# Mutating a minibinder against a Sulfitobacter zinc-ribbon protein

The binder covers a mostly helical surface of a transposase zinc-ribbon domain-containing protein from Sulfitobacter. At its center is a helix near the end of the target chain, where alanine, isoleucine and methionine lie among polar side chains.

Target sequence: MNILNPNRQGSISWMMACLALPEDGVRVAYPDELSCTRRLAEVRWPKGVRCIRCESSDISFLKLRKLYHCRNCRTQFSVTSGTIAHRSHLELRMWFIAAEDIITAYARSTAAAWLTGHGLAEKYAISYAAAYRLKKQLLDDLSNPSGLIGPSICVRNVPLPPNAESSETYLNAWLIEQMMTMRRR

Starting 66-residue minibinder: MTEEERLIAYYKEVARRAVPFLSGFPIPEEYAESLRRNLAKLERETTMEAVEATFNVIAKTFFQFL

Folding the sequences together gives this model.
């Protein structure tokens, strides 16, 4: 909730999101498209998958095609149907990886210099147009309280110490310590 | 040791680690000099009000160049 909330200074929000990223990185935590699909479904439908058309819970999953099938109304849909990743030529895992890179770059000012459309296009071996759209759409999703990609990858619990709620100085000191000791993969 | 004394010591200890940590980054000399000056000032301060003010200046620079 608080991770990408604009209620705090922007850099603090990016630092908190960065601390919540998987310890060994998104590439290790989500090794394939199926793992990304399952994680996004958990975030999107915390009480179980529901049909996007009729809201029935009578849903089957077609694992090879990564599609849900509603047995009530016969609608087929993916975990990305109706989201920013829908109809993208890029795999969902690429969205997860790029989100980690964006969060890390914004949390660490020294890393932000490569975060351009050309830098992303080179890193992911995709067209400039695709990289530009990916960056823009991810920044929009990560800033949105209803966004799905940030919560999907920011999975570590990062509890604020009690003093941080009542002392700005203590919060700053604690954040400095966390950022100095953060593992990077 | 009182809680206030413990917090003052904590802020000084964090600053002692944070300022050299930034030495590994390309920061303008004016900010590097400011960090050194404020760390020396922080070491001499004994009240919570003074320590917090000086520490937060150091923290602002840290987050700017992290």
């Amino acid at each position: 909730m608080n991770i990408l909330n604009p209620n705090r200074q922007g850099s603090i929000s990016w630092m908190m999101a960065c601390l919540a990223l998987p310890e060994d990185g998104v590439r290790v935590a989500y090794p394939d498209e199926l793992s990304c699909t399952r994680r996004l479904a958990e975030v999107r439908w915390p009480k179980g998958v529901r049909c996007i058309r009729c809201e029935s819970s009578d849903i089957s999953f077609l694992k090879l095609r990564k599609l849900y099938h509603c047995r009530n109304c016969r609608t087929q849909f993916s975990v990305t149907s109706g989201t920013i990743a829908h109809r993208s030529h890029l795999e969902l895992r690429m969205w997860f990886i790029a989100a980690e890179d964006i969060i890390t770059a914004y949390a660490r000012s020294t890393a932000a210099a490569w975060l351009t459309g050309h830098g992303l296009a080179e890193k992911y071996a995709i067209s400039y147009a695709a990289a530009y759209r990916l960056k823009k759409q991810l920044l929009d999703d990560l800033s949105n309280p209803s966004g799905l990609i940030g919560p999907s990858i920011c999975v570590r619990n990062v509890p604020l110490p009690p003093n941080a709620e009542s002392s700005e100085t203590y919060l700053n000191a604690w954040l400095i310590e966390q950022m100095m000791t953060m593992r990077r993969r | 040791m009182t809680e206030e004394e413990r917090l003052i010591a904590y802020y000084k200890e964090v600053a002692r680690r944070a300022v050299p940590f930034l030495s590994g980054f390309p920061i303008p000399e004016e900010y590097a000099e400011s960090l050194r000056r404020n760390l020396a000032k922080l070491e001499r301060e004994t009240t919570m009000e003074a320590v917090e003010a000086t520490f937060n200046v150091i923290a602002k620079t840290f987050f700017q160049f992290l």

All structures and binding effects here are computed, so however reasonable they look, none is a measurement. Each variant is compared with the parent sequence, the best design so far. Residues belong to the binder unless assigned to the target.

## F55→N, F62→M, F63→M

Problem: In helix 3, all three phenylalanines touch target I176, and F63 also meets target M15, N172 and L175. Is this variant predicted to be a stronger or weaker binder than the parent sequence?

Solution: A far weaker one. N55 and M62 only graze the target, while M63 contacts target M15 and R108. Removing three rings probably leaves the hydrophobic patch poorly covered.

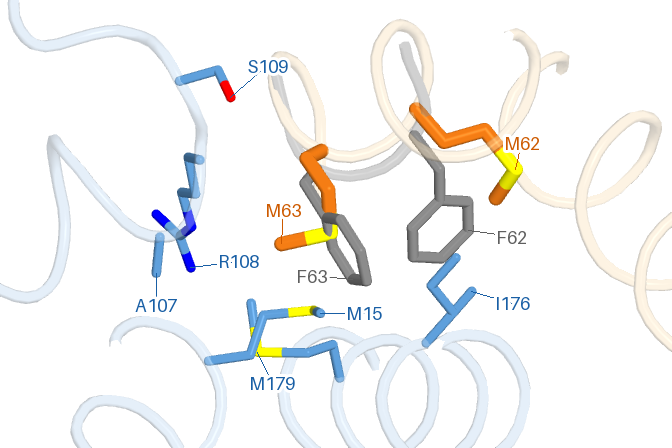
F63→M and F62→M near target M15, R108 and I176, with old side chains gray, new ones orange and target residues blue. In every panel, a dashed line is a polar contact in that particular model; only those that persist from model to model count as bonds in the text.

## E52→N, F55→N

Problem: In helix 3, E52 touches target T169, and F55 spans target T169, N172, A173 and I176. Tighter or looser predicted binding with two asparagines?

Solution: Neither, really, so the parent sequence stays. N52 hydrogen-bonds to target T169, which is also N55's only remaining partner. Either the ring is dispensable or the new bond offsets its loss.

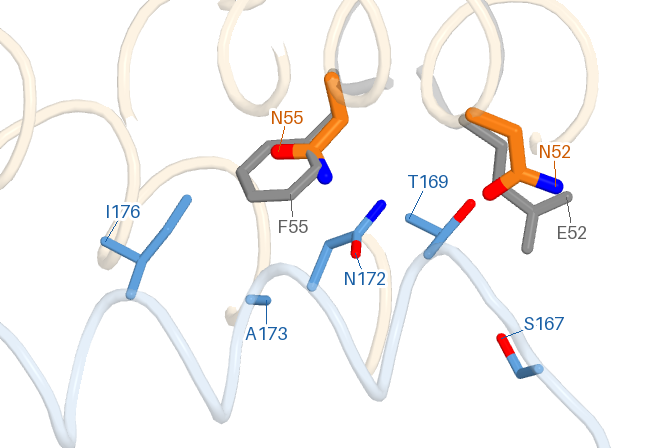
F55→N and E52→N beside target T169, N172, A173 and I176.

## Y11→E, V14→T, R17→F

Problem: In helix 1, Y11 hydrogen-bonds to the backbone of target Y170, V14 touches target A173, I176 and E177, and R17 forms a salt bridge with target E177. Should these mutations weaken or strengthen the modelled grip?

Solution: Weaken it greatly, and no reliable bound arrangement emerges. Making two packing residues more polar while removing a salt bridge may be responsible, though the effects cannot be separated.

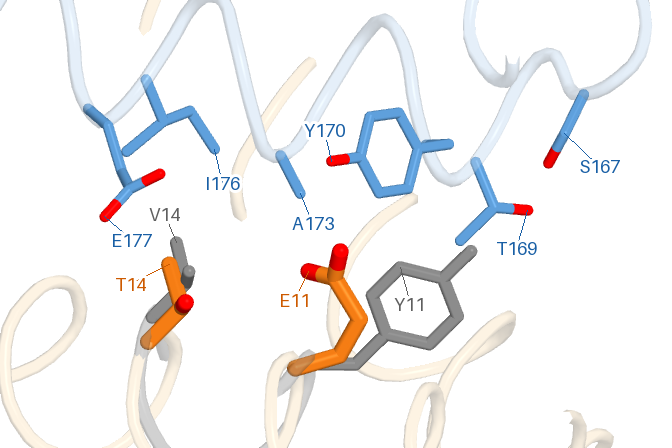
Y11→E and V14→T overlaid on the parent pose near target Y170, A173 and I176.

## A59→I, F63→Y, L66→V

Problem: A59 and F63 in helix 3 both touch target N172, while terminal L66 meets target T110 and M179. Do you expect a stronger or weaker binder?

Solution: Neither; predicted binding is equivalent, and the parent sequence stays. I59 reaches target I176, and Y63 hydrogen-bonds to target N172, but V66 loses a backbone hydrogen bond to target T110. Gains and losses may cancel.

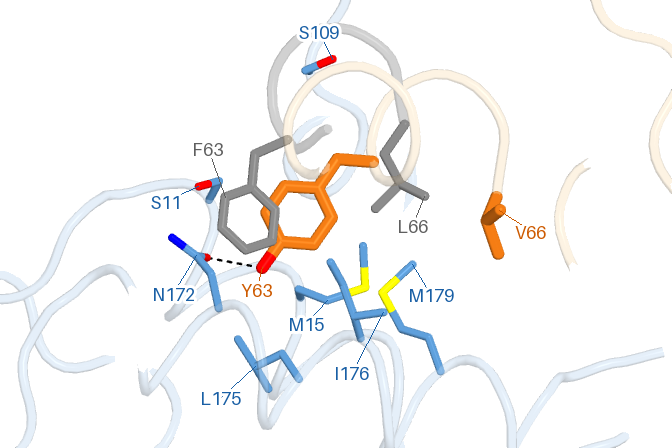
F63→Y and L66→V with target M15, N172 and M179.

## V14→Y, E52→H

Problem: V14 sits against target A173, I176 and E177, and E52 against target T169. Is computed binding tighter or looser with rings at both positions?

Solution: Much looser, with no dependable placement of the binder. Tyrosine is probably too large for the space valine fills between the helices.

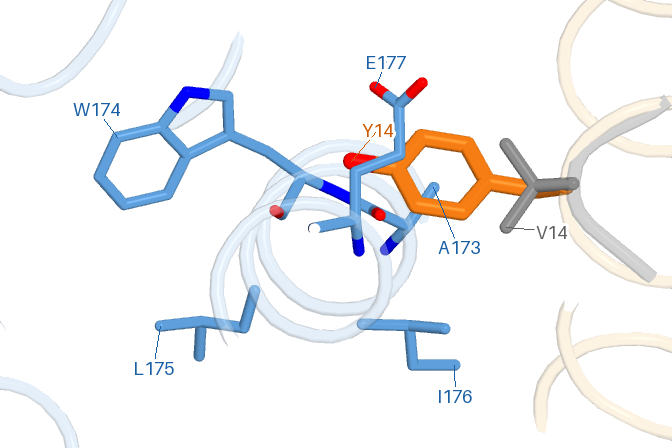
V14→Y overlaid on the parent pose beside target A173, I176 and E177.

## Y10→Q, E52→H

Problem: Y10 in helix 1 rests on target Y170 and A173 and hydrogen-bonds to target E177. E52 touches target T169. Does this pair weaken or strengthen the predicted grip?

Solution: Neither, and the parent sequence is kept. Q10 merely brushes target Y170, while H52 still meets target T169. Tolerance of histidine here points to V14→Y as the previous variant's likely problem.

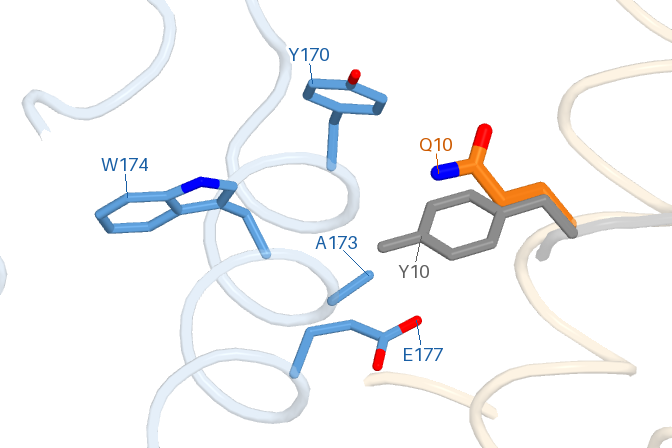
Y10→Q near target Y170, A173 and E177.

## Y11→M, F25→L

Problem: Y11 lies against target T169, Y170 and A173, while loop residue F25 has no lasting target contact. Which describes the modelled variant, stronger or weaker?

Solution: Neither, so these mutations are left behind. M11 keeps only target T169, while A18 gains target M180 and L66 gains target R108. The tyrosine's hydrogen bond appears nonessential.

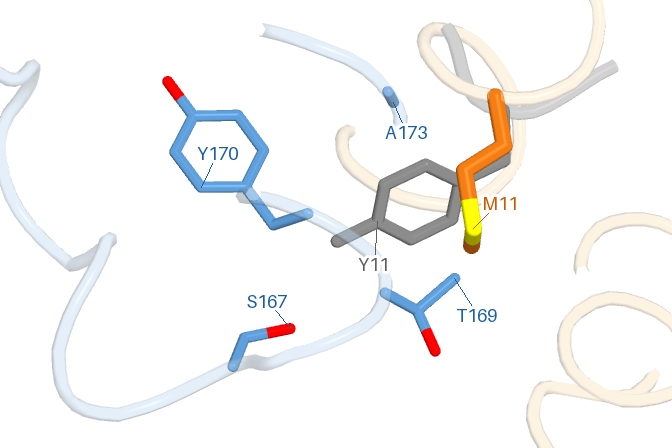
Y11→M beside target T169, Y170 and A173.

## E52→R, F63→L

Problem: E52 contacts target T169, and F63 nestles among target M15, N172, L175 and I176. Tighter or looser binding in the prediction?

Solution: Looser. R52 keeps its contact, but L63 trades target N172 and L175 for target M179, and N56 loses its hydrogen bond to target N172. Together with the methionine and tyrosine variants, this suggests that position 63 prefers an aromatic ring.

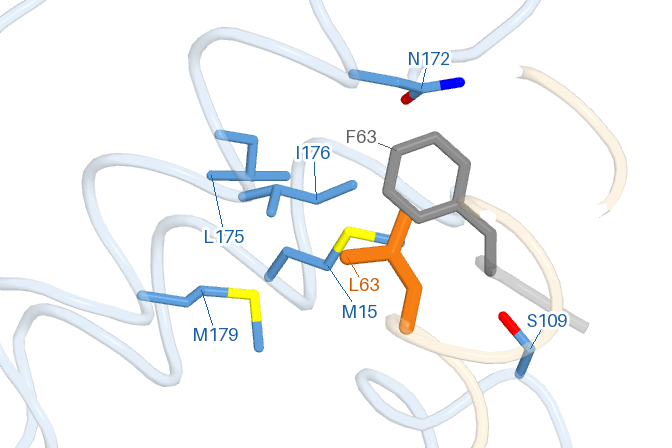
F63→L among target M15, N172, I176 and M179.

## Y11→R, F65→L

Problem: Y11 covers target T169, Y170 and A173, while F65 in the tail skims target T110. Would these mutations weaken or strengthen the computed grip?

Solution: Weaken it sharply, leaving the binder's position uncertain. Both variants with a charge at position 11 fare badly, whereas methionine is tolerated, so this site probably needs an uncharged packing residue.

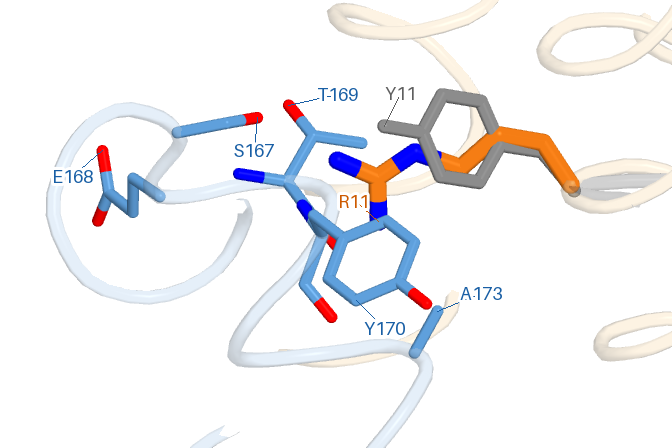
Y11→R overlaid on the parent pose near target T169, Y170 and A173.

## E52→S, F55→Y

Problem: E52 and F55 share target T169, and F55 also reaches target N172, A173 and I176. Is a stronger or weaker binder expected?

Solution: A weaker one. S52 hardly reaches the target, Y55 keeps only target T169 and A173, and N56 and A59 lose contacts with target N172. Since the smaller asparagine is tolerated at 55, the added hydroxyl may disturb how helix 3 sits.

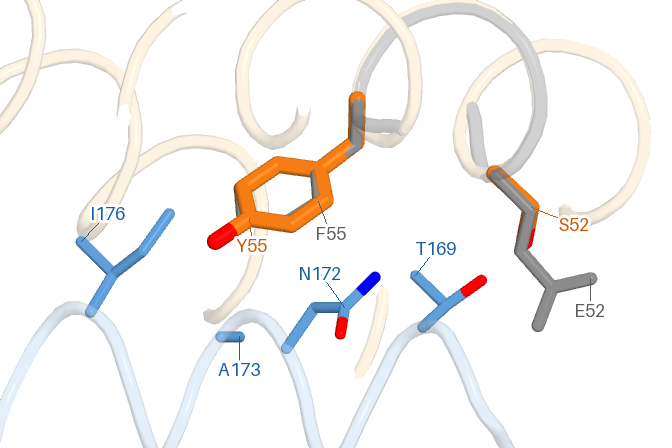
F55→Y and E52→S near target T169, N172 and A173.

## E3→L, Q64→G

Problem: E3 in helix 1 grazes target N163, and Q64 in the tail grazes target S109. Tighter or looser modelled binding after these mutations?

Solution: Looser. L3 makes no stable contact, G64 gains a backbone hydrogen bond to target T110, and A59 leaves target N172. These small changes do not clearly explain the result.

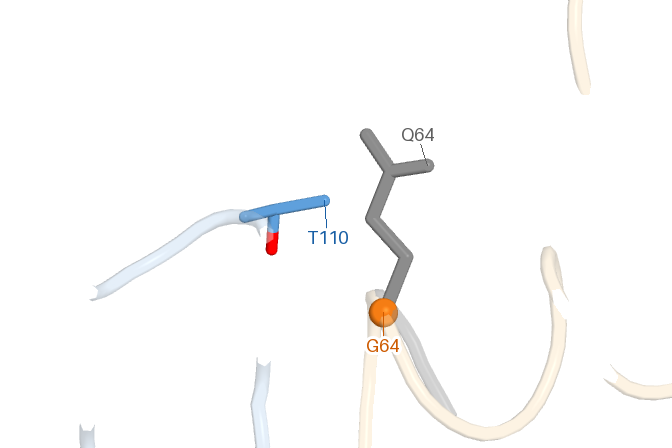
Q64→G beside target T110.

## V14→Y, F55→M

Problem: V14 and F55 meet target A173 and I176 from different helices. Does the prediction describe a stronger or weaker binder?

Solution: A far weaker one, without a trustworthy bound structure. Tyrosine at 14 has now fared badly with two different partners, supporting the idea that it crowds the target helix.

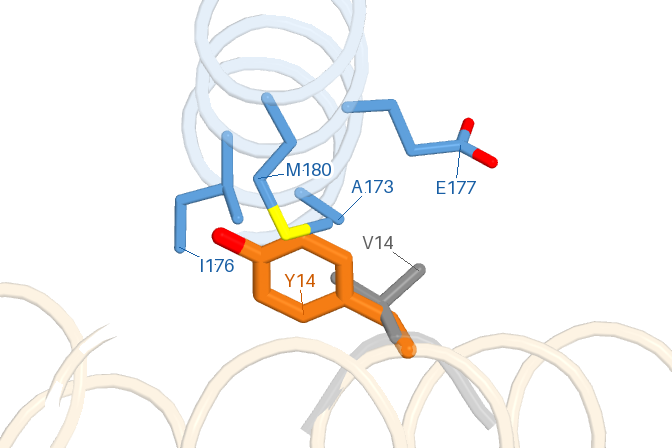
V14→Y overlaid on the parent pose near target A173, I176, E177 and M180.

## A59→L, F62→M, Q64→N

Problem: Toward the end of the binder, A59 touches target N172, F62 covers target I176 and M180, and Q64 brushes target S109. Is predicted binding tighter or looser?

Solution: Tighter, and this variant becomes the parent sequence. L59 stays on target N172, M62 makes only glancing contacts, and N64 has no persistent partner. The binder shifts, bringing F63 to target S11 and L66 to target Y106, while V14 and R17 stop packing against target E177. The new seating may explain the gain, but no single mutation can be credited.

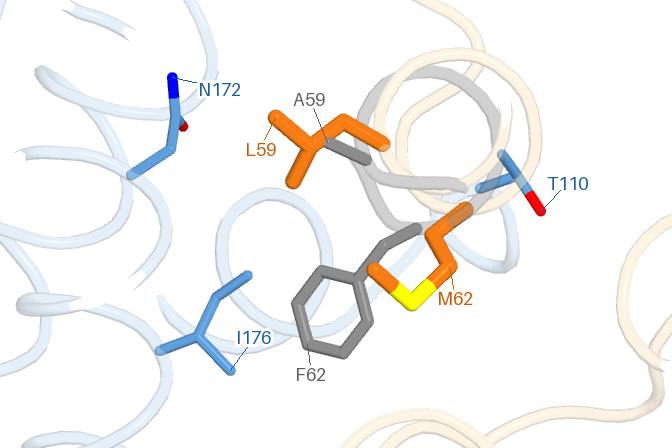
F62→M and A59→L near target T110, N172 and I176.

## Y10→F, R17→F, F55→Y

Problem: Y10 hydrogen-bonds to target E177, R17 now rests on target M180, and F55 on target T169 and A173. Do these mutations weaken or strengthen the expected grip?

Solution: Weaken it greatly. F10 exchanges target E177 for target W174, F17 only skims target M180, and F63 loses target M15, although Y55 hydrogen-bonds to target N172. Removing a hydroxyl and a positive charge near the target's glutamate is one plausible cost.

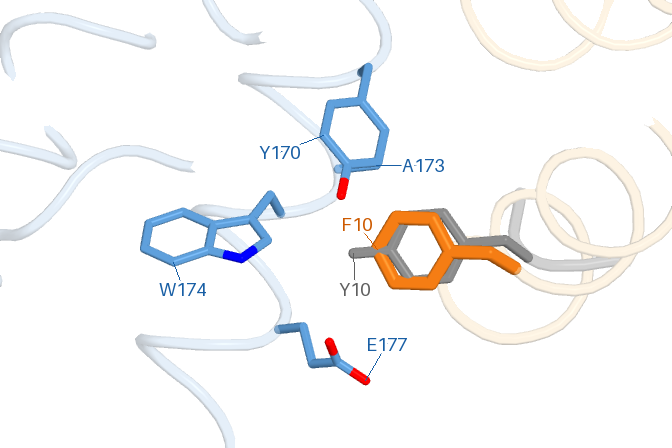
Y10→F with target Y170, A173, W174 and E177.

## Y10→I, F25→V

Problem: Y10 contacts target Y170, A173 and E177, while F25 has no regular partner on the target. Tighter or looser computed binding?

Solution: Much looser. Neither new residue holds a contact, and L66 loses target Y106. Glutamine is tolerated at 10 in the starting design, so polarity may matter here, or the shifted binder may depend more on tyrosine.

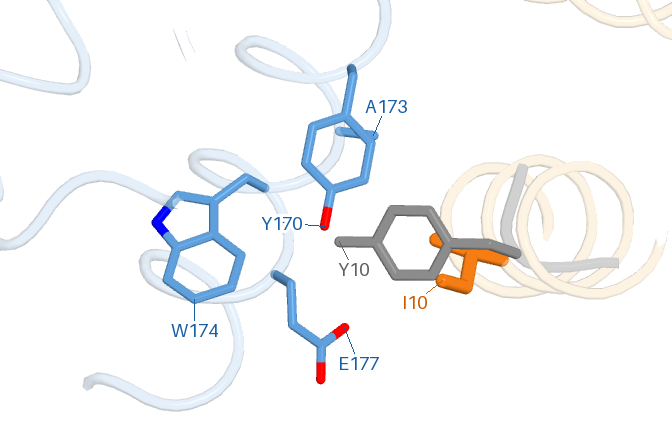
Y10→I near target Y170, A173 and E177.

## V14→I, L22→F

Problem: In helix 1, V14 touches target A173 and I176, and L22 touches target R108. Do larger side chains make a stronger or weaker predicted binder?

Solution: A stronger one, which becomes the parent sequence. Both keep their contacts, with I14 adding target E177 and M180 and F22 adding target I176. Isoleucine probably fills spare room without tyrosine's bulk, while the ring at 22 extends the hydrophobic cover.

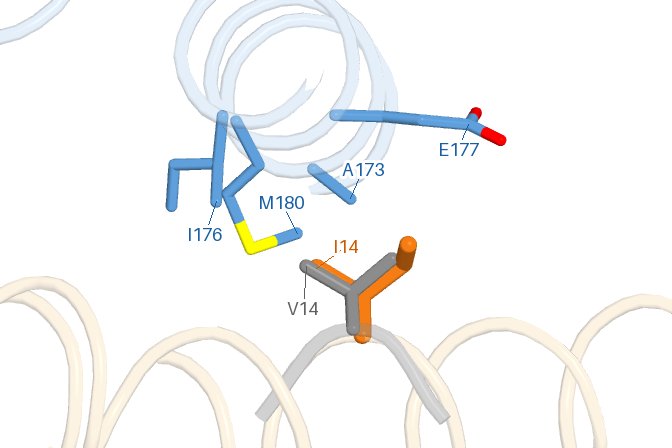
V14→I against target A173, I176, E177 and M180.

## F22→L, L59→V

Problem: F22 lies on target R108 and I176, and L59 on target N172. Does shrinking both weaken or strengthen the modelled grip?

Solution: Weakens it greatly. L22 loses steady contact, and the binder shifts, pulling F63 from target S11. V59 reaches target I176 and R17 regains its salt bridge, apparently without compensating. Bulk at one or both positions likely steadies the binder.

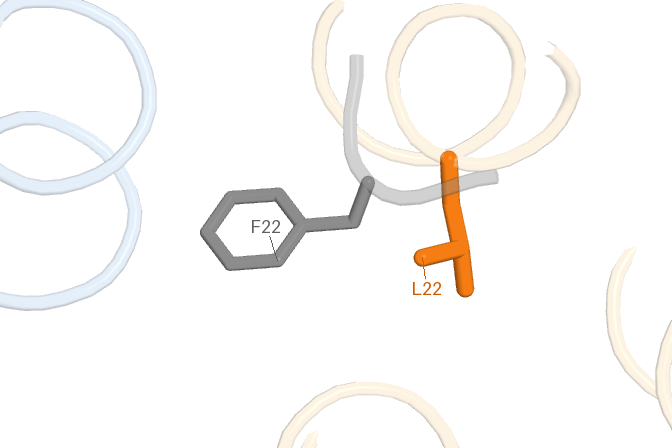
F22→L, with no target residue close enough to be drawn.

## The final design

The best design is the V14→I, L22→F variant, which also carries A59→L, F62→M and Q64→N. It is predicted to bind far better than the starting design, through a confidently modelled interface.

Final sequence: MTEEERLIAYYKEIARRAVPFFSGFPIPEEYAESLRRNLAKLERETTMEAVEATFNVILKTMFNFL

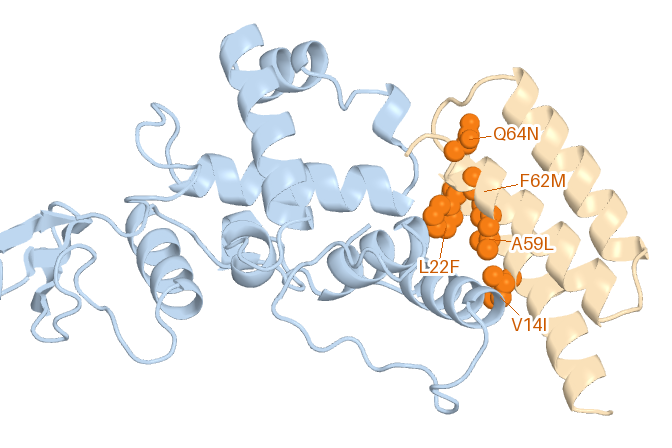
The final complex, with the target pale blue, the binder pale orange and side chains that differ from the start as orange spheres.

## What this target wants

The predictions favor hydrophobic cover over target A173, I176 and M180, with a medium branched side chain at binder position 14 and phenylalanine at 22. Tyrosines at 10 and 11 add packing and hydrogen bonds around target Y170 and E177. Along helix 3, they favor leucine at 59 against target N172 and an aromatic ring at 63 against target S11 and M15. N56 hydrogen-bonds to target T169 and L66 meets target Y106, while position 62 needs no ring.

They disfavor charge at 11, tyrosine at 14 or 55, nonaromatic residues at 63, purely hydrophobic replacements at 10 or 17, and shrinking 22 and 59 together. Because every variant combines mutations, each single-position preference remains an inference.